The target is the CinA C-terminal domain-containing protein from a Gammaproteobacteria bacterium.

Target sequence: MVNALIVANKTVATAESCTGGWIAKSITDIPGSSKCFLCGMVTYSDQSKKSILGIKSSILKDHGVVSEAVVREMSDKILKMNNSDLSVAVSGIAGPDGGSEDKPVGTVWISWSISSEGEVTSDAIKYNFIGERKLIRKQAVIIALKGLLERLVS

Starting minibinder sequence: SETAELRLAFLLMFAIARTMAGEDPDYEQELRQRMKEIEKSIPESDPSLKREAREFFGLLEEYLFSGPDDEETEEKIVSILSQ

In silico complex, binder last:
Amino acid sequence: MVNALIVANKTVATAESCTGGWIAKSITDIPGSSKCFLCGMVTYSDQSKKSILGIKSSILKDHGVVSEAVVREMSDKILKMNNSDLSVAVSGIAGPDGGSEDKPVGTVWISWSISSEGEVTSDAIKYNFIGERKLIRKQAVIIALKGLLERLVS
Amino acid sequence: SETAELRLAFLLMFAIARTMAGEDPDYEQELRQRMKEIEKSIPESDPSLKREAREFFGLLEEYLFSGPDDEETEEKIVSILSQ
Repeated sequence: MVNALIVANKTVATAESCTGGWIAKSITDIPGSSKCFLCGMVTYSDQSKKSILGIKSSILKDHGVVSEAVVREMSDKILKMNNSDLSVAVSGIAGPDGGSEDKPVGTVWISWSISSEGEVTSDAIKYNFIGERKLIRKQAVIIALKGLLERLVS
Repeated sequence: SETAELRLAFLLMFAIARTMAGEDPDYEQELRQRMKEIEKSIPESDPSLKREAREFFGLLEEYLFSGPDDEETEEKIVSILSQ
């Protein structure tokens, strides 16, 4: 029985906004992570989402940066740019400022993209995290990592 | 589940454990349950992978119990992930 599966390491890439690179740091803090982790981009401004990830201005204008449409584009783009098996992206409002009635502080969209046999699919979930800025960001990091694990082993 | 998939799974599990730092006991229990499911899913025809998974999960359990200051356990986990 040949273990052909052993030659194909599964890989992951990240695109972060409000988490500031914390997802990528959590992975890269571990020696040996370079076997699985390809790239992490922190596209903190609207302009960087356009210039680095190639997200169309119309999507940003029509949906806002904290939205399902934008975060799915973020995870799809970072996955495709790096040809990774998995990706995760986050966009949200960690506070203390930046919230609105429709999108209060703690609103975070997270999207995971999966490449299987040349097809890219994604799903995105909106979270309403509680607490101060650091706790909101930490919850987002944990959920992002949990979601990668769930989609990897499901 | 393939050996390559298990390596990323092991990495993600350790990253989650380090990030939680004992602050999410419900997910620590969920993580323990997932370790059992993964080990059970490895066929008896691959005893080397089953042994490696048992070793990793034993160390991860120890890490969850002892916490992030357990450098000896962390070094052993890292050694497995670096292979």

Every effect below comes from comparing predicted complexes, so structures and outcomes alike were computed rather than measured.

## Variant 1: R18H

R18H, in the binder's first helix, made the modelled interaction much weaker than that of the starting design, which served as the reference. Arginine had formed a salt bridge with target D29, whereas histidine held no stable contact. Being shorter and mostly uncharged, it probably could not replace that pairing.

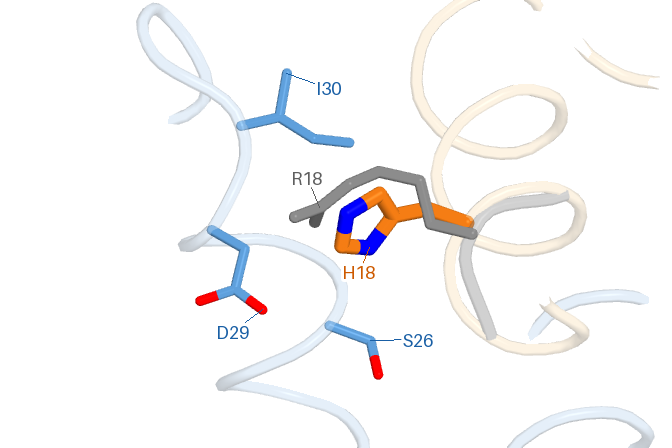
R18H near target S26, D29 and I30, with the old side chain in gray, the new one in orange and target residues in blue. Only one of the repeated predictions is pictured each time, with dashes for its possible hydrogen bonds; some don't hold up in repeat predictions, and the text doesn't count them.

## Variant 2: E5L, L11I, A15L, R18M

Together, E5L, L11I, A15L and R18M in helix 1 weakened the modelled interaction. L15 packed against target S26, I27, I30 and L145, and L5 shifted from target L152 to A8 and N9. However, I11 lost leucine's contacts with target I27 and C36, and M18 gave up the D29 salt bridge. That loss echoed variant 1, though no single mutation could be blamed.

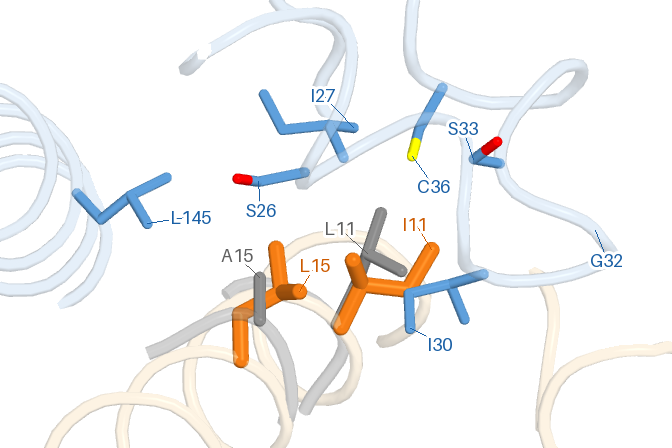
L11I and A15L among target S26, I27, I30, S33, C36 and L145.

## Variant 3: L11Y

With L11Y, the modelled interaction was essentially unchanged. Tyrosine kept leucine's packing on target I30, S33 and C36, lost I27, and added a hydrogen bond to the G32 backbone. This edge of the site accommodated a larger, partly polar side chain, with gains and losses apparently cancelling.

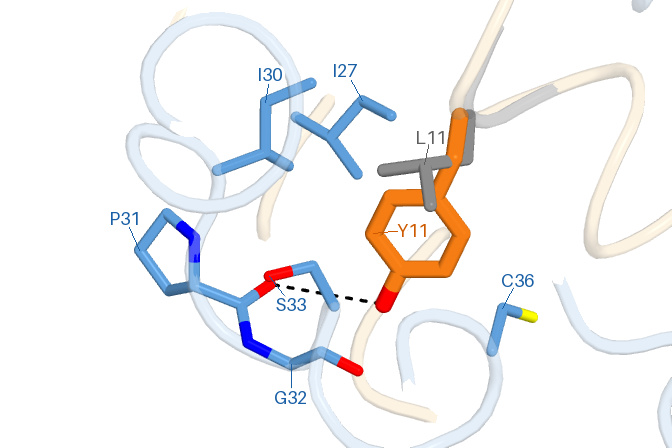
L11Y beside target I27, I30, P31, G32, S33 and C36.

## Variant 4: R34E

Reversing a charge in helix 2 with R34E left the modelled interaction about as strong as before. Arginine had lain against target L149 and V153, and glutamate retained only L149. The arginine had made no salt bridge, which may explain why its charge was dispensable.

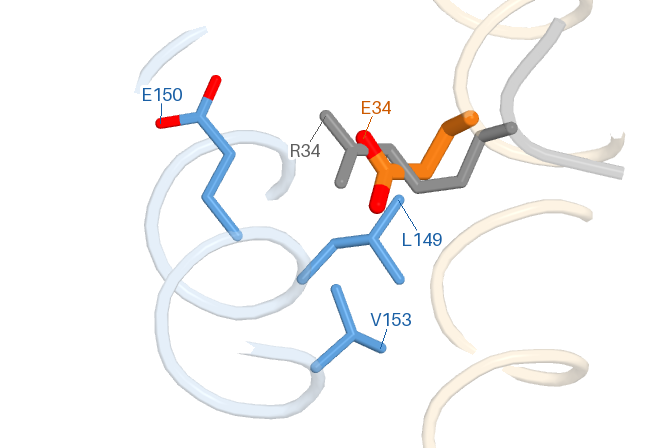
R34E next to target L149, E150 and V153.

## Variant 5: L11R

L11R strengthened the modelled interaction, and this variant became the reference. Arginine exchanged leucine's packing on target I27, I30, S33 and C36 for contact with G32 and a hydrogen bond to the P31 backbone. Its long, hydrogen-donating side chain suits a loop with exposed carbonyls.

Elsewhere, binder M20 gained a backbone hydrogen bond to target K138, binder D24 formed a salt bridge with the same lysine, and binder R7 no longer sat near the like-charged target K35. Since tyrosine had also bonded to the loop without benefit, these wider adjustments may have mattered too.

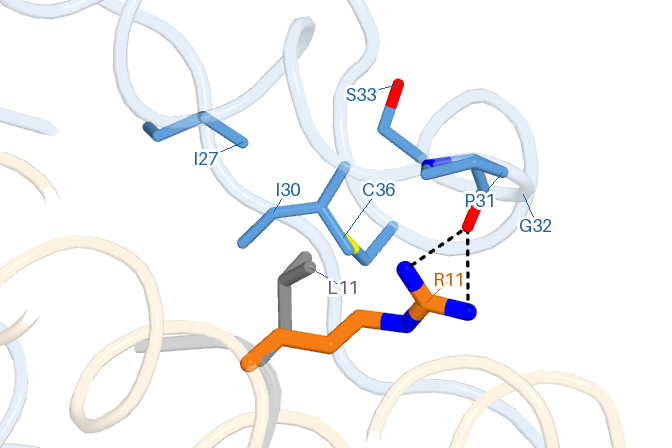
L11R with target I27, I30, P31, G32, S33 and C36.

## Variant 6: S82A

S82A, near the binder's C-terminus, made no appreciable difference to the modelled interaction. The hydrogen bond to target K35 came from this residue's backbone and survived, suggesting that the serine hydroxyl was unnecessary. The reference kept serine.

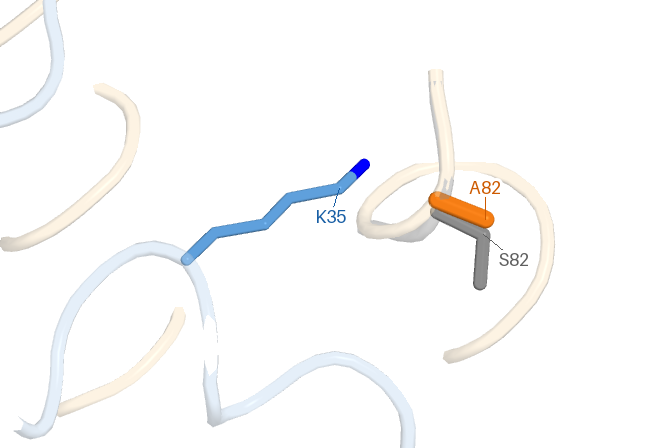
S82A beside target K35.

## Variant 7: T3R

The modelled interaction held steady with T3R, at the start of helix 1. Threonine had packed against target V7, while arginine found no lasting partner. That peripheral contact seemed to contribute little.

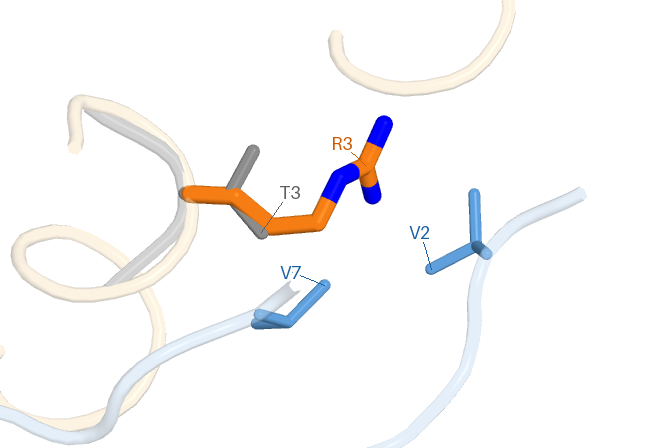
T3R near target V2 and V7.

## Variant 8: F14L

The modelled interaction became weaker with F14L in helix 1. Both side chains touched target I30, but binder M20 and D24 lost their bonds to target K138, and binder Y27 left target I143. A new backbone bond from binder T19 to K138 evidently did not compensate. The larger aromatic ring may have helped hold the helix in position.

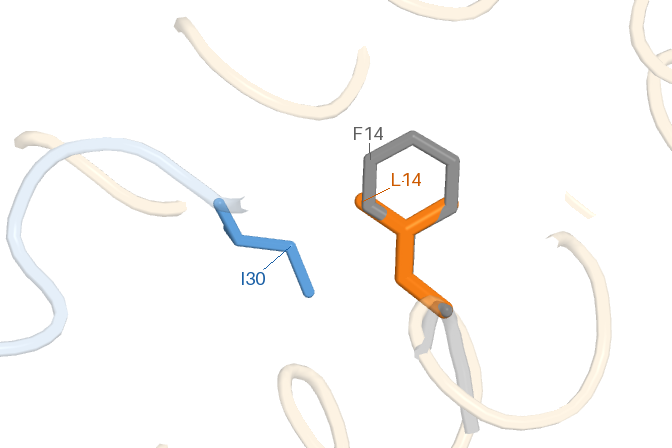
F14L against target I30.

## Variant 9: E5L

On its own, E5L gave a weaker modelled interaction. Glutamate had packed against target K10 and L152; leucine kept L152 and reached V153 but left K10. Farther along the helix, binder I16 lost target K146 and binder M20 lost target I142. An acidic side chain plausibly suited the neighbouring lysine better, although no salt bridge had been seen.

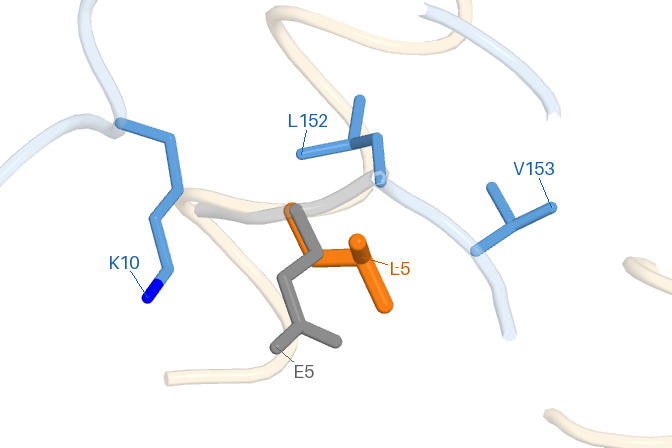
E5L with target K10, L152 and V153.

## Variant 10: F14M

F14M also weakened the modelled interaction. Methionine still reached target I30, yet the bonds from binder M20 and D24 to target K138 again gave way to a backbone bond from binder T19. Two non-aromatic replacements had now behaved alike, suggesting that phenylalanine's shape mattered beyond its hydrophobicity.

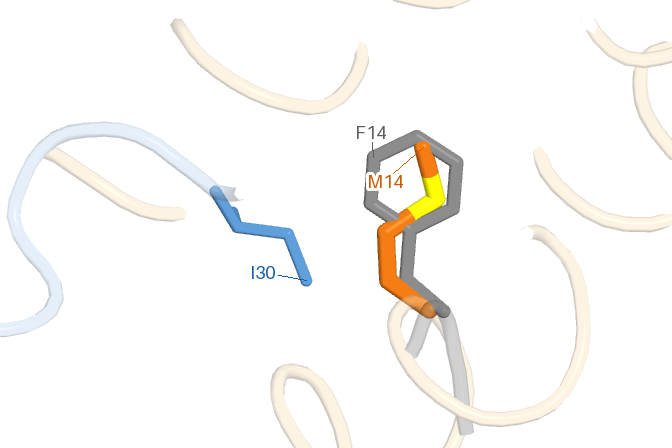
F14M against target I30.

## Variant 11: T3I

T3I reduced the strength of the modelled interaction. Isoleucine lost the contact with target V7, but so had arginine, at no cost, so the local change did not explain the result. Contacts shifted more widely, with binder T19 losing its hydrogen bond to target S26 and binder M20 its bond to target K138.

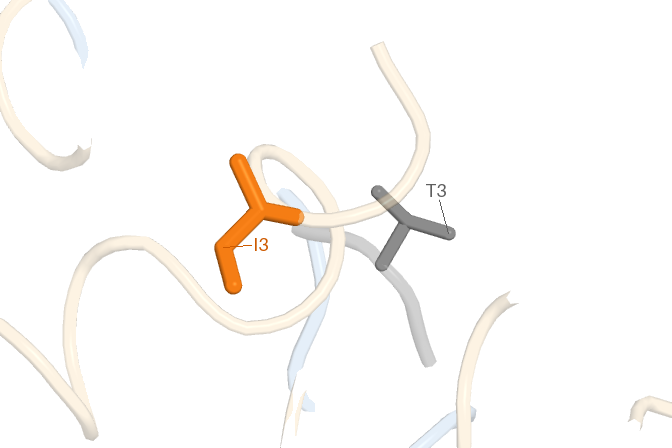
T3I, with the old binder laid onto the new pose and no target residue close enough to draw.

## Variant 12: L12I

L12I neither strengthened nor weakened the modelled interaction noticeably. Leucine had rested on target L148 and L149, while isoleucine contacted I27, L145 and L149. This hydrophobic patch appeared to accept either shape, and the reference kept leucine.

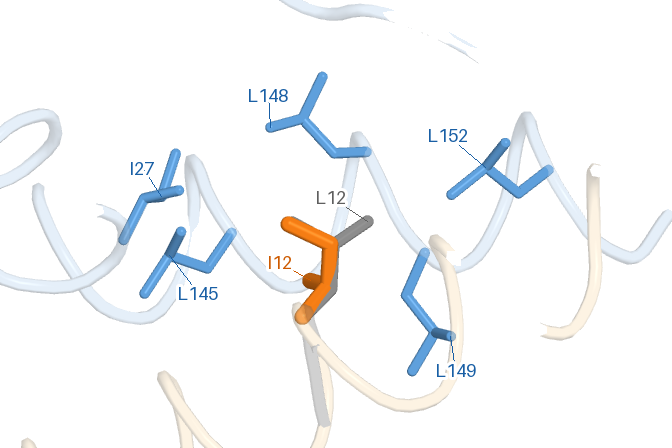
L12I among target I27, L145, L148, L149 and L152.

## Variant 13: M13W

A much weaker modelled interaction followed M13W in helix 1. Tryptophan packed on target L149 just as methionine had, but binder M20 and D24 lost their bonds to target K138. The bulky, rigid ring may have disturbed how the helices sat, though the contacts alone did not account for so large a drop.

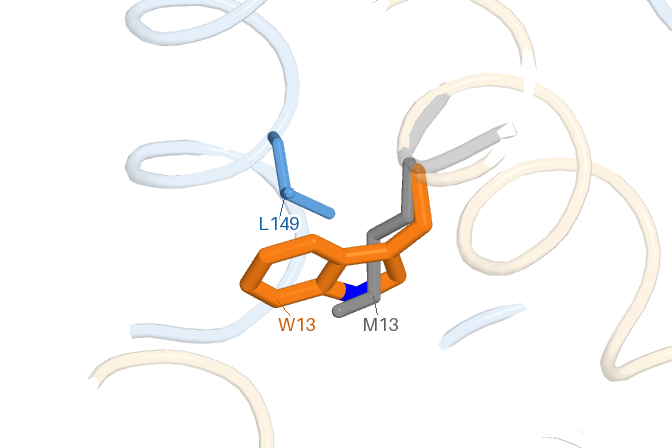
M13W against target L149.

## Variant 14: L8Q, I16R, T19M, E30W

Combining L8Q, I16R and T19M in helix 1 with E30W in helix 2 made the modelled interaction far weaker, and the binder could not be placed reliably. In the reference, L8 had packed on target K10, C36 and L152, and I16 on L145 and K146. T19 had hydrogen-bonded to target S26, and E30 had paired with K146. Making two hydrophobic contacts polar while removing two polar bonds was probably too much, but the individual costs were unknown.

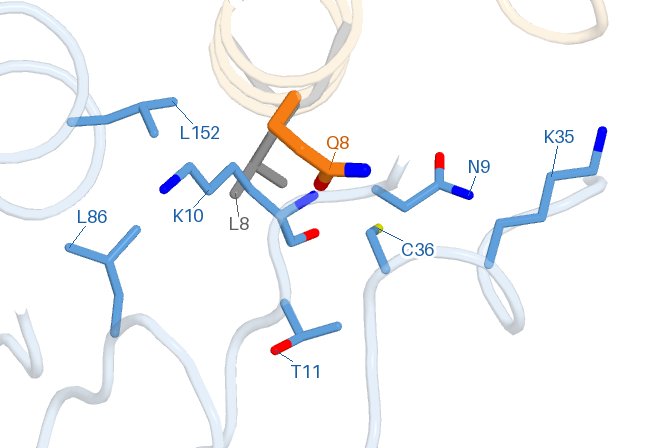
L8Q near target K10, C36, L86 and L152, with the variant laid onto the earlier design's pose.

## Variant 15: A9L, R11Y, E23R, E30W

The set A9L, R11Y, E23R and E30W left the modelled interaction weaker. L9 packed against target L149, L152 and V153, Y11 hydrogen-bonded to the target backbone from P31 to S33, and W30 lay on target K146, L149 and E150. Meanwhile, the salt bridges from binder E23 to target K138 and binder E30 to target K146 disappeared. Extra packing apparently did not offset the losses, although these mutations could not be judged separately.

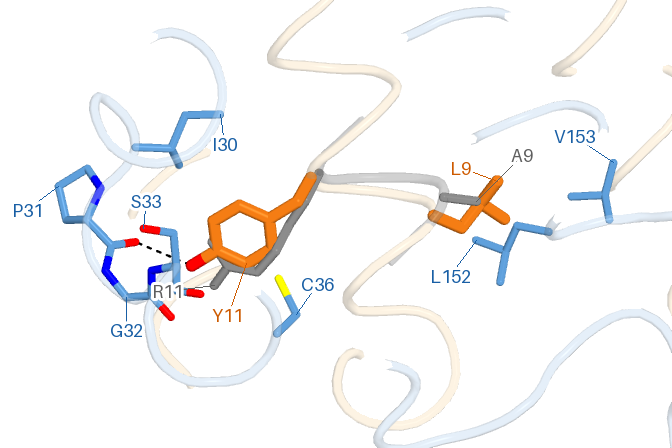
R11Y and A9L with target I30, P31, G32, S33, C36, L152 and V153.

## Variant 16: L31G

L31G in helix 2 weakened the modelled interaction. Neither residue made a sustained contact with the target, yet binder M20 and D24 lost their bonds to target K138. Glycine removes side-chain packing and favors helices poorly, so it may have loosened the fold supporting the interface.

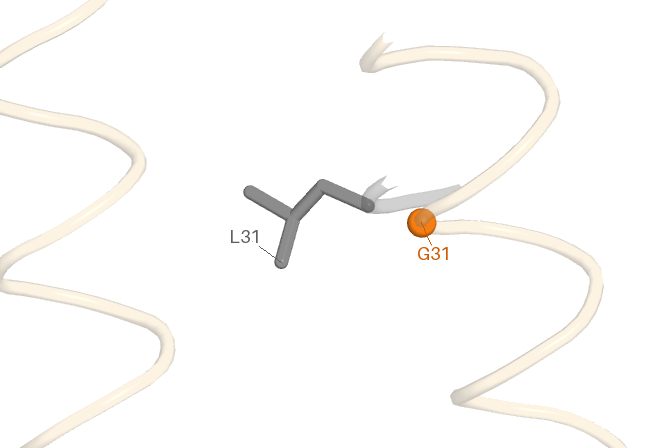
L31G, with no target residue close enough to draw.

## Variant 17: T3F, I16Q, D24E, Y27L

With T3F, I16Q, D24E and Y27L, the modelled interaction was much weaker, and no dependable binding arrangement emerged. Previously, T3 had touched target V7, I16 had packed on L145 and K146, D24 had paired with K138, and Y27 had covered I142 and I143. As in variant 14, position 16 had turned polar, which made it a suspect without isolating its effect.

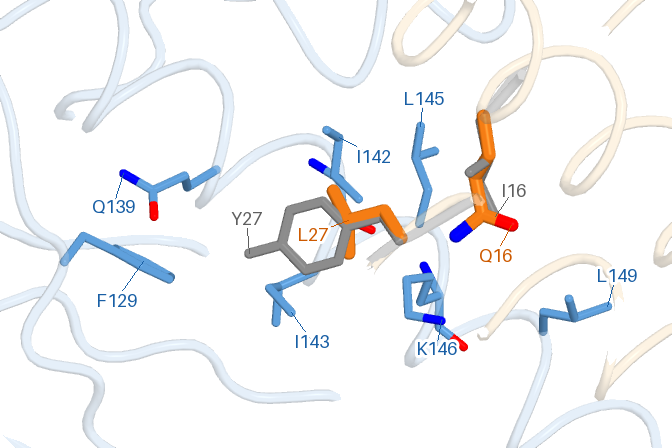
Y27L and I16Q near target I142, I143, L145, K146 and L149, with the variant laid onto the earlier design's pose.

## Variant 18: E23Q, R34K, I38V, S82A

E23Q, R34K, I38V and S82A together produced a stronger modelled interaction, and all four were kept. In helix 2, K34 stayed on target L149 and added a salt bridge to E150, while V38 preserved isoleucine's contact with V153. Q23, in the loop after helix 1, replaced its salt bridge to target K138 with a hydrogen bond. A82 kept the backbone bond to target K35.

The new charge pair was a plausible source of the gain, but only S82A had been tested alone, and it had been neutral.

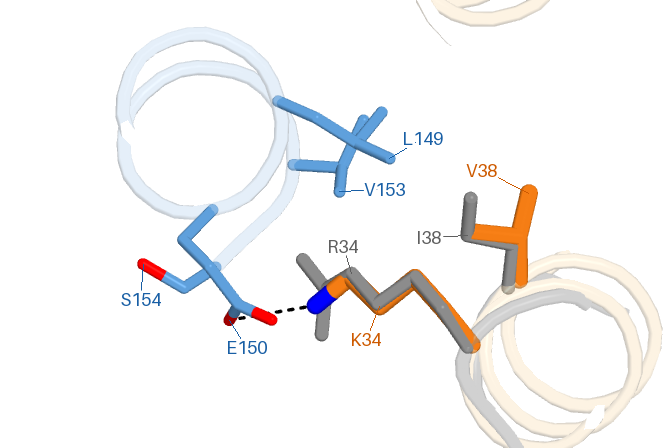
R34K and I38V with target L149, E150, V153 and S154.

## What the predictions favor

Variant 18 was the best design overall, carrying L11R, E23Q, R34K, I38V and S82A. Its interface was predicted with confidence, and its modelled interaction was stronger than that of the starting design.

Final sequence: SETAELRLAFRLMFAIARTMAGQDPDYEQELRQKMKEVEKSIPESDPSLKREAREFFGLLEEYLFSGPDDEETEEKIVSILAQ

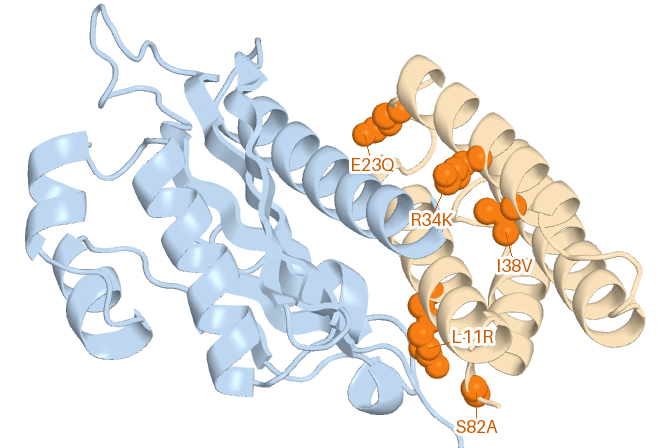
The final complex, with the target in pale blue, the binder in pale orange and side chains that differ from the start as orange spheres.

The predictions favor a hydrophobic face on helix 1, with binder L8, L12, M13 and I16 covering target C36, L145, L148, L149 and L152. Position 12 tolerated isoleucine, while position 14, on target I30, did best with phenylalanine. Binder Y27 and V38 extended the packing to target I142, I143 and V153.

Around that face, they favor matched polar partners: binder R18 for target D29, R11 for the P31 and G32 backbone, T19 for S26, and E5 beside K10. The best design also placed binder Q23 and D24 at target K138, E30 at K146 and K34 at E150. Single mutations supported the choices at 5, 11 and 18, while the others rested on contacts and combined changes.

The predictions argue against losing arginine at 18, or placing leucine at 5, tryptophan at 13, isoleucine at 3 or glycine at 31. Less certainly, they disfavor polar residues at 8 and 16, and extra hydrophobic packing that comes at the cost of salt bridges.